# Redesigning an antibody against ribosome-binding factor A

The target is ribosome-binding factor A from a Marinimicrobia bacterium.

Target sequence: MKLKKSKENLRAQLPYKRTQRVGEQIQEILGEIALKYINLSPFGFVTFTSVDLSPDFHLAKVYFSVYQPKKEIQDIERELNRLTKAFKKYMGPELHIRTTPDLQFIFDESMVYHEKIEEVLNSITPRKKNDR

Starting antibody Fv, numbered sequentially along each chain: VH: QVQLVQSGAEVKKPGASVKVSCKAFGYIFTDYAMHWVRQAPGQGLEWVGWIVPGSGITRYAQKFQGRVTMTRDTSISTAYMELSRLRSDDTAVYYCARLPARRRKSRSSWGQGTMVTVSS VL: DIQMTQSPSSVSASVGDRVTIACQASQYISNELNWYQQRPGKAPQLLIYAASNLQSGVPSRFSGSGSGTDFTLTINSLQPEDFATYYCQQEWNYPYTFGGGTKLEIK

Predicted structure:
């Protein structure tokens, strides 16, 4: 069976920017930190949807979404940003770069939020389905 | 082709509320945030907030927090903005808009605007 | 909030002129800056997204440049339909703030 070409395949065919690769690594590492070390469940089900890393590697803008938020989104964003030092502390040893970037969390208002929540729910035991 | 069509002009007294509607055509309404931006007569543009129609999650500029409520009815692809405790300085044209969010999208579409006049 | 400062607030120019409009952010916004044109009585229209990308259908005499905090919109060989108000807007952090606008008037 032949797979349809995707953005992942195009990226592999072109010289790949290091900032994009490291940004994807940061996204994965932050997800693991939230699973293992920093409990975000008081906010709802938080997922990290993308990371934009600055060209000088000093700032990573971390986009997040929240399923069934337990607080106002603005409050969740504020509280996540109070945790940046803690995330950096766990993230530093996992990255293979010279400087651990500063983190800034921002709520992801993109249309992909609904699709990402469906994917996450399908990867764990479903409690309820929202058919919209 | 994306099109946003807004409700007609409104005249209100101070202290009242106004609810502006924005009906979307030509795209999947639930997939894109709907922004609200206002423009007082002769003035610049001011972002009010957004709603993600699929989830109903909202974000408001701090200046409007507590007075603005954004809602939607996904069955008719319509977003709403309600502004309460109106003051004369709320007099403005109110736009709904699909803005280019982040670097991934270049498309933008704006409603025709709804003039809201607050006068005694 | 990120303050967006446009300069000049107005400019008078003639058809055929080159016009430059500046926009400065109060903090780092990468390249997440858009430019809009608003003709009198009309809704704004997107010209440039992500600092330098020309929106489809926008004439090539428009260009944008900059990153970080300092951004520029340039109009080469000004045309009669270009007399309008121009706004920059950042989409880096909430609230998504606009510049104060630059009114481009016919001399």
């Amino acid at each position: 069976m032949k797979l349809k070409k995707s953005k992942e395949n195009l990226r592999a065919q072109l010289p790949y920017k290091r900032t994009q690769r490291v940004g994807e690594q940061i996204q994965e590492i932050l997800g693991e930190i939230a699973l293992k070390y920093i409990n975000l469940s008081p906010f709802g089900f938080v997922t990290f949807t993308s990371v934009d890393l600055s060209p000088d590697f000093h700032l990573a803008k971390v986009y997040f979404s929240v399923y069934q938020p337990k607080k106002e989104i603005q409050d969740i964003e504020r509280e996540l940003n109070r945790l940046t030092k803690a995330f950096k502390k766990y993230m530093g040893p996992e990255l293979h770069i010279r400087t651990t970037p500063d983190l800034q969390f921002i709520f992801d208002e993109s249309m992909v939020y609904h699709e990402k929540i469906e994917e996450v729910l399908n990867s764990i035991t479903p409690r309820k389905k929202n058919d919209r | 082709q994306v099109q946003l069509v807004q409700s007609g002009a409104e005249v209100k007294k101070p202290g009242a509320s106004v609810k502006v509607s924005c009906k979307a055509f030509g795209y999947i309404f639930t997939d894109y945030a709907m922004h609200w931006v206002r423009q007082a007569p002769g003035q610049g543009l001011e972002w009010v907030g957004w709603i993600v129609p699929g989830s109903g999650i909202t974000r408001y500029a701090q200046k409007f927090q507590g007075r603005v409520t954004m809602t939607r009815d996904t069955s008719i692809s319509t977003a709403y903005m309600e502004l309460s405790r109106l003051r004369s300085d709320d007099t403005a044209v109110y736009y709904c808009a699909r803005l280019p969010a982040r670097r991934r999208k270049s498309r933008s579409s704006w409603g025709q605007g709804t003039m809201v006049t607050v006068s005694s | 909030d990120i303050q967006m400062t446009q300069s000049p607030s107005s400019v008078s120019a003639s058809v055929g002129d080159r016009v430059t409009i500046a926009c400065q952010a109060s903090q780092y916004i990468s390249n997440e800056l858009n430019w809009y044109q608003q003709r009198p009585g009309k809704a704004p229209q997107l010209l440039i997204y992500a600092a330098s990308n020309l929106q489809s259908g926008v004439p090539s005499r428009f260009s944008g440049s900059g990153s970080g905090t300092d951004f520029t919109l340039t109009i080469n060989s000004l045309q009669p339909e270009d007399f309008a108000t121009y706004y920059c807007q950042q989409e880096w952090n909430y609230p998504y703030t606009f510049g104060g606008g630059t009114k481009l008037e016919i001399k």

All structures and binding effects described here are computed, not measured.

## Light W92Q

For the light W92Q variant, predicted affinity falls relative to the starting antibody, our first template. Light Trp92, in CDR-L3, rests against target Lys61 and hydrogen bonds to it through the backbone. The glutamine variant cannot be placed reliably on the target, so its contacts are unknown. Because glutamine offers the same backbone, the likelier loss is the broad indole ring, a good partner for lysine's hydrocarbon stem. Trp92 stays.

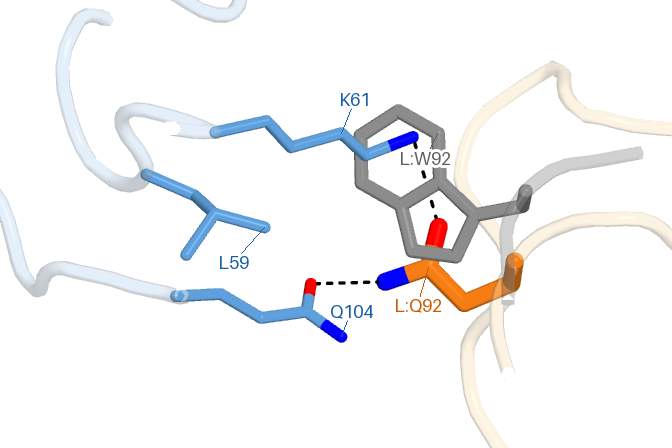
Light W92Q, with the old side chain in gray, the new one in orange, and target Leu59, Lys61 and Gln104 in blue. Only one of the repeated predictions is pictured each time, with dashes for its possible hydrogen bonds; the text goes by what most predictions agree on, which may be fewer bonds.

## Heavy I57F

In our computational screen, heavy I57F is predicted to weaken binding. Heavy Ile57, in CDR-H2, sits against a hydrophobic patch formed by target Ile73 and Phe107. Phenylalanine is also hydrophobic, yet it gives no dependable model of the complex. A larger, flat ring may not fit where a compact, branched side chain does. The template is unchanged.

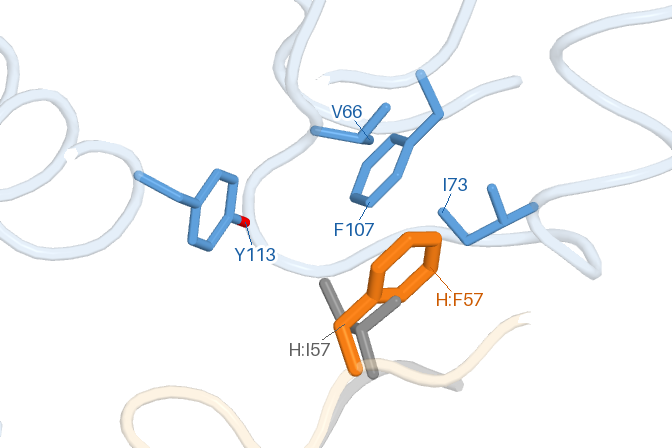
Heavy I57F laid onto the earlier design's pose, with target Val66, Ile73, Phe107 and Tyr113.

## Light W92E

Against the template, light W92E is predicted to make the antibody a poorer binder. Glutamate could in principle pair with target Lys61, but the change removes the ring that lies against that lysine, and no clear binding mode emerges. The chance of a salt bridge seems a poor substitute for existing packing, and the change is dropped.

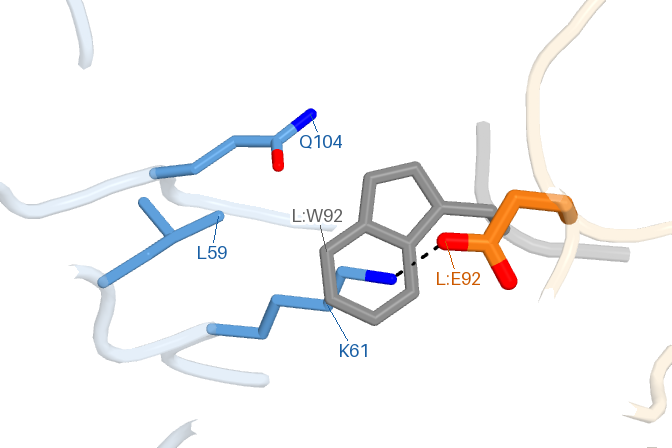
Light W92E beside target Leu59, Lys61 and Gln104.

## Light N93I

With light N93I, computed affinity drops below that of the template. Light Asn93, in CDR-L3, hydrogen bonds to target Gln104. Amides pair well because each can both donate and accept hydrogen bonds, whereas an isoleucine side chain does neither. That may explain the drop, though the variant's placement is too uncertain to confirm it. Asn93 is retained.

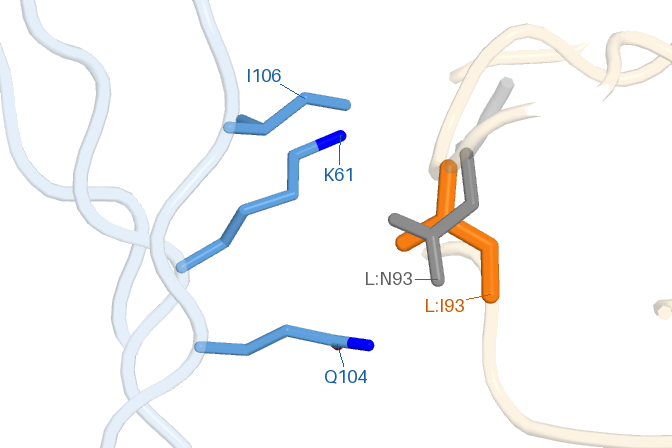
Light N93I with target Lys61, Gln104 and Ile106.

## Heavy D31S

The screen predicts that heavy D31S leaves binding about the same. Heavy Asp31, in CDR-H1, only grazes target Met111, and serine merely brushes target Val112 and His114. Neither side chain is much engaged, which probably explains why losing the charge matters so little. The template keeps Asp31.

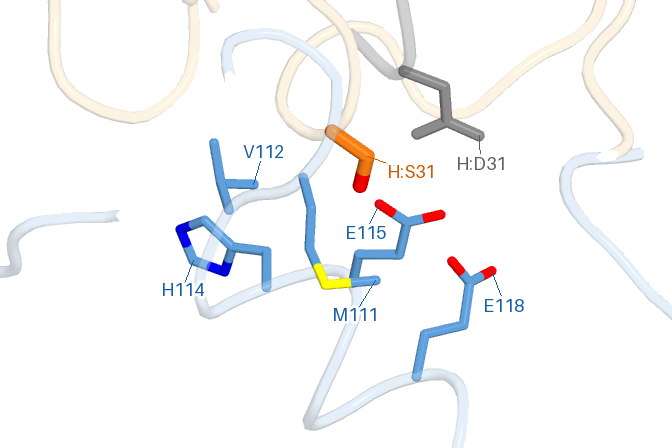
Heavy D31S with target Met111, Val112, His114, Glu115 and Glu118.

## Heavy A101Y

Compared with the template, heavy A101Y is expected to give a better binder. Heavy Ala101, in CDR-H3, has no consistent contact with the target. Tyrosine lies against target Glu109 and Ser110 and hydrogen bonds to Asp108 and the backbone of Glu109.

The gain plausibly comes from bringing an idle position into reach of this polar loop, with a ring to cover its surface and a hydroxyl suited to its polar groups. This variant becomes the template.

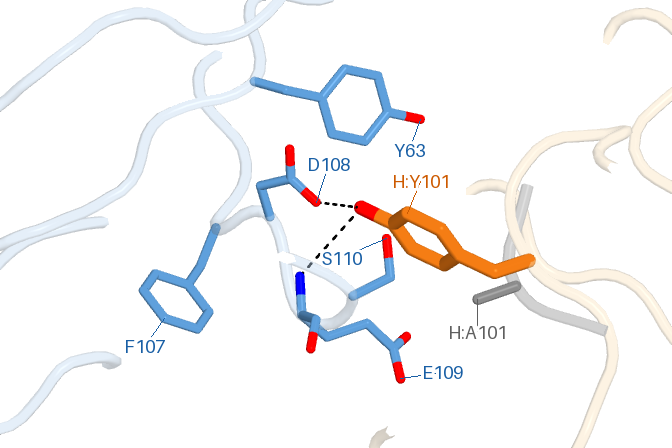
Heavy A101Y, with the old binder laid onto the new pose, near target Tyr63, Phe107, Asp108, Glu109 and Ser110.

## Light W92D

For the light W92D variant, predicted affinity falls steeply. In the current template, light Trp92 lies across target Leu59 as well as Lys61 and keeps its backbone hydrogen bond to the lysine. Aspartate yields no trustworthy arrangement of the complex. Short and charged, it presumably cannot replace that nonpolar cover, so the change is discarded.

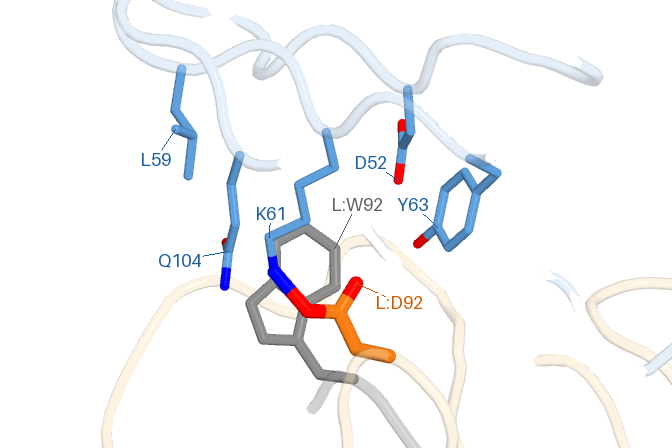
Light W92D with target Asp52, Leu59, Lys61, Tyr63 and Gln104.

## Light Y96R

In the screen, light Y96R is predicted to strengthen binding greatly. Light Tyr96, in CDR-L3, hydrogen bonds to target Glu109, and arginine forms a salt bridge with the same residue. A guanidinium group can donate hydrogen bonds to a carboxylate while also balancing its charge. That is likely to be valuable here, where several antibody side chains surround the glutamate and may limit its access to water. Light Arg96 joins heavy Tyr101 in the template.

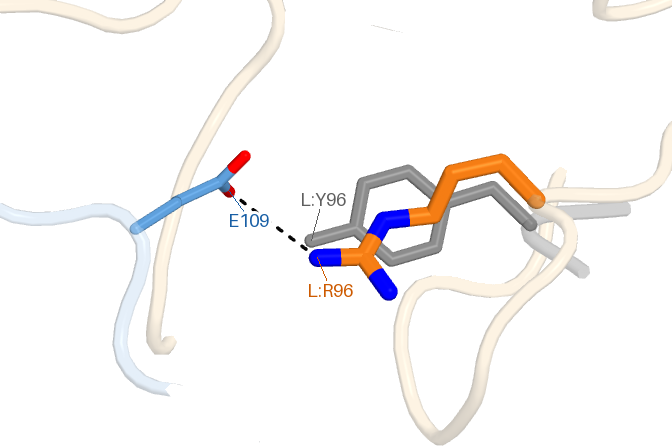
Light Y96R and target Glu109.

## Light W92Q on the updated template

Against this template, light W92Q is predicted to produce a far poorer binder. Light Trp92 now presses against target Leu59, Lys61 and Gln104. Glutamine preserves the backbone hydrogen bond to Lys61 and makes one to Gln104, but the packing disappears.

The antibody also shifts on the target. Light Tyr94 loses contact with target Ile106, and light Glu32 is no longer close to the like-charged target Asp52. Neither that relief nor the new hydrogen bond compensates, which suggests that the tryptophan helps seat the light chain. It stays in the template.

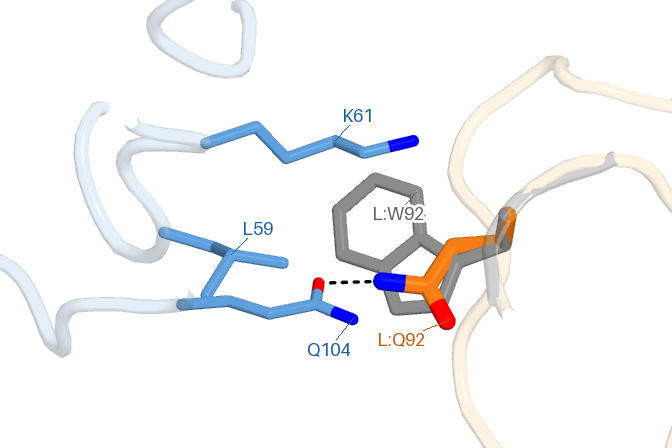
Light W92Q, with the old binder laid onto the new pose, near target Leu59, Lys61 and Gln104.

## Light Y94R

With light Y94R, modelled affinity falls far below the template's. Light Tyr94, in CDR-L3, leans on target Ile106 and hydrogen bonds to Glu109. Arginine forms a salt bridge with Glu109 and a hydrogen bond to the backbone of target Phe107, but gives up the Ile106 contact.

The same substitution thus has opposite effects two positions apart. Since light Arg96 already pairs with the glutamate, another positive charge may add little, while the lost packing may cost a lot. Tyr94 is kept.

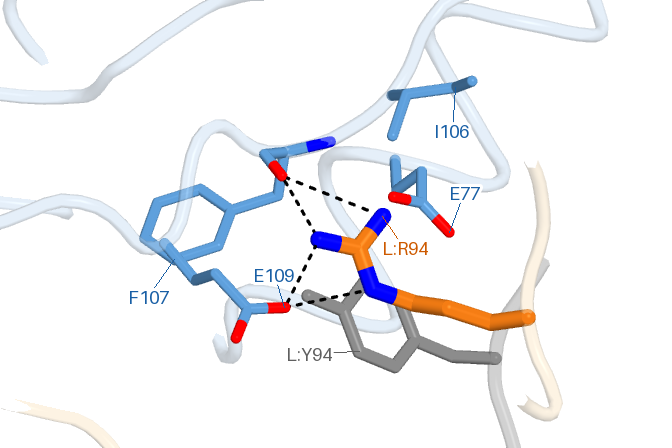
Light Y94R with target Glu77, Ile106, Phe107 and Glu109.

## Heavy A33R

The screen predicts that heavy A33R weakens binding sharply. Heavy Ala33, in CDR-H1, fits against target Glu109, and the arginine variant has no reliably modelled position. If a methyl group already reaches the target, there is probably no room for a long side chain, however complementary its charge. The template keeps alanine.

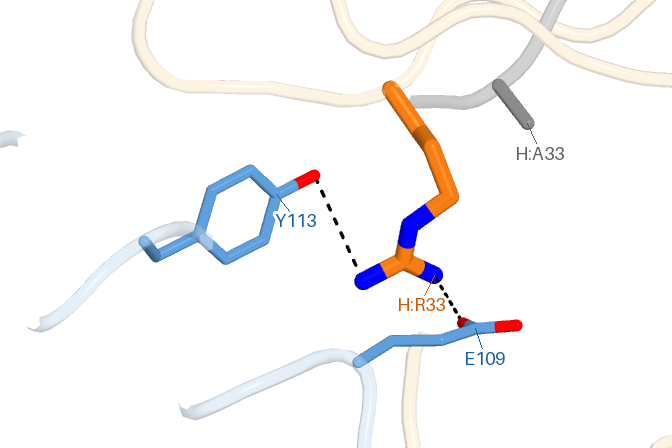
Heavy A33R with target Glu109 and Tyr113.

## Heavy R102K

Relative to the template, heavy R102K is predicted to make a better binder. Heavy Arg102, in CDR-H3, forms a salt bridge with target Asp52, hydrogen bonds to Ser50 and rests on Tyr63. Lysine keeps only the salt bridge.

Other residues adjust, however. Heavy Arg103 now touches and hydrogen bonds to target Ser50, and heavy Ser55 meets target Met111, while light Asn93 loses its hydrogen bond to target Gln104. The slimmer lysine may let its neighbours settle more favorably, so it pays to look beyond the changed residue. This variant becomes the template.

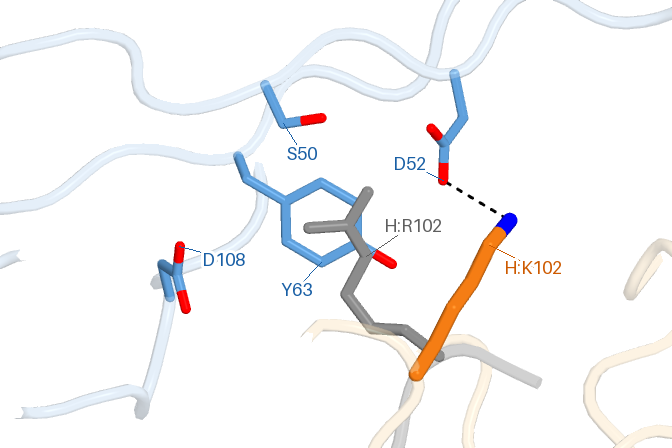
Heavy R102K with target Ser50, Asp52, Tyr63 and Asp108.

## Heavy V52L

For the heavy V52L variant, predicted affinity stays roughly level. Heavy Val52, in CDR-H2, contacts target Glu109 and Met111, and the longer leucine also reaches Phe107. Meanwhile, heavy Ala33 loses touch with target Glu109, heavy Ser55 parts from target Met111, and heavy Tyr101 loses its hydrogen bond to target Asp108. Gain and losses appear to cancel, and Val52 stays.

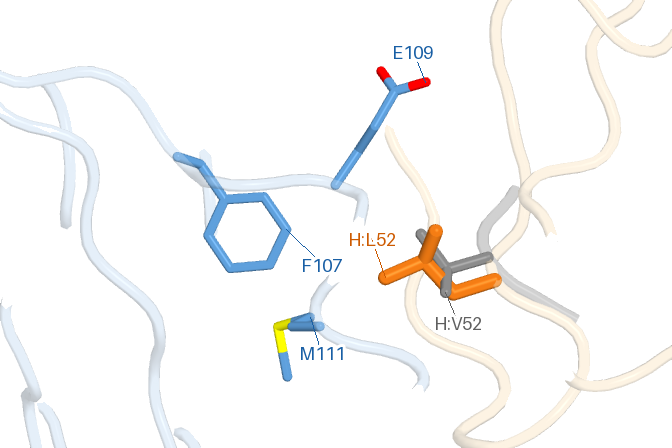
Heavy V52L with target Phe107, Glu109 and Met111.

## Light E32M

In the screen, light E32M is predicted to weaken binding. Light Glu32, in CDR-L1, sits near the like charge of target Asp52 but also forms a salt bridge with target Lys61. Methionine removes both interactions and only skims target Asp52 and Tyr63.

The effects spread to CDR-H3. Heavy Lys102 trades its salt bridge with target Asp52 for a hydrogen bond to Ser50 and contact with Tyr63. Heavy Arg103 lets go of target Ser50, and heavy Tyr101 gains contact with target Asp108. The lost salt bridges probably outweigh the relief from repulsion, and the change is not kept.

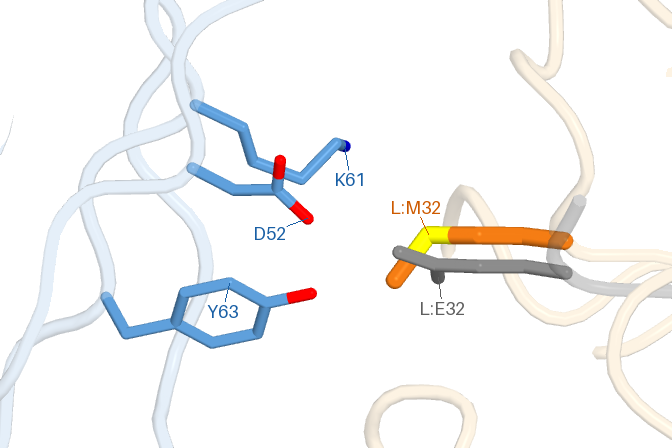
Light E32M with target Asp52, Lys61 and Tyr63.

## The final design

The best design carries heavy A101Y, heavy R102K and light Y96R. It is predicted to bind far better than the starting antibody, and its interface is modelled with confidence.

Final sequence: VH: QVQLVQSGAEVKKPGASVKVSCKAFGYIFTDYAMHWVRQAPGQGLEWVGWIVPGSGITRYAQKFQGRVTMTRDTSISTAYMELSRLRSDDTAVYYCARLPYKRRKSRSSWGQGTMVTVSS VL: DIQMTQSPSSVSASVGDRVTIACQASQYISNELNWYQQRPGKAPQLLIYAASNLQSGVPSRFSGSGSGTDFTLTINSLQPEDFATYYCQQEWNYPRTFGGGTKLEIK

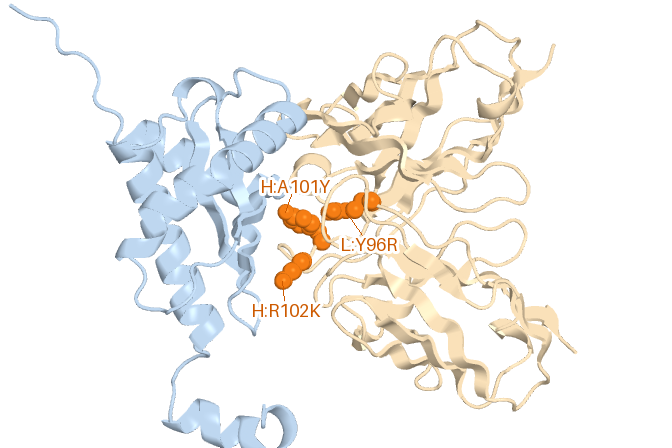
The whole final complex, with the target in pale blue, the binder in pale orange and the side chains that differ from the start as orange spheres.

## What this target wants from a binder

The predictions favor an interface built around target Glu109. Light Arg96 supplies the opposite charge, while light Tyr94, heavy Trp50 and heavy Tyr101 offer aromatic side chains that can also hydrogen bond. Small residues at heavy 33 and 52 complete the fit. Arginine at light 94 or heavy 33 is strongly disfavored, so the placement of positive charge matters.

Nonpolar contacts appear to depend on shape. The models prefer tryptophan at light 92, over target Leu59, Lys61 and Gln104, to every amide or acid tried there. At heavy 57, against target Ile73 and Phe107, they prefer isoleucine to phenylalanine.

Elsewhere they favor paired charges: heavy Lys102 with target Asp52, and light Glu32 with target Lys61. Heavy Arg59 and Arg103 likewise pair with target Glu77 and Asp108, respectively, though no variant tests them. For predicted affinity, avoid trading aromatic packing for polar contacts, crowding snug positions, or replacing engaged polar residues with hydrophobic ones.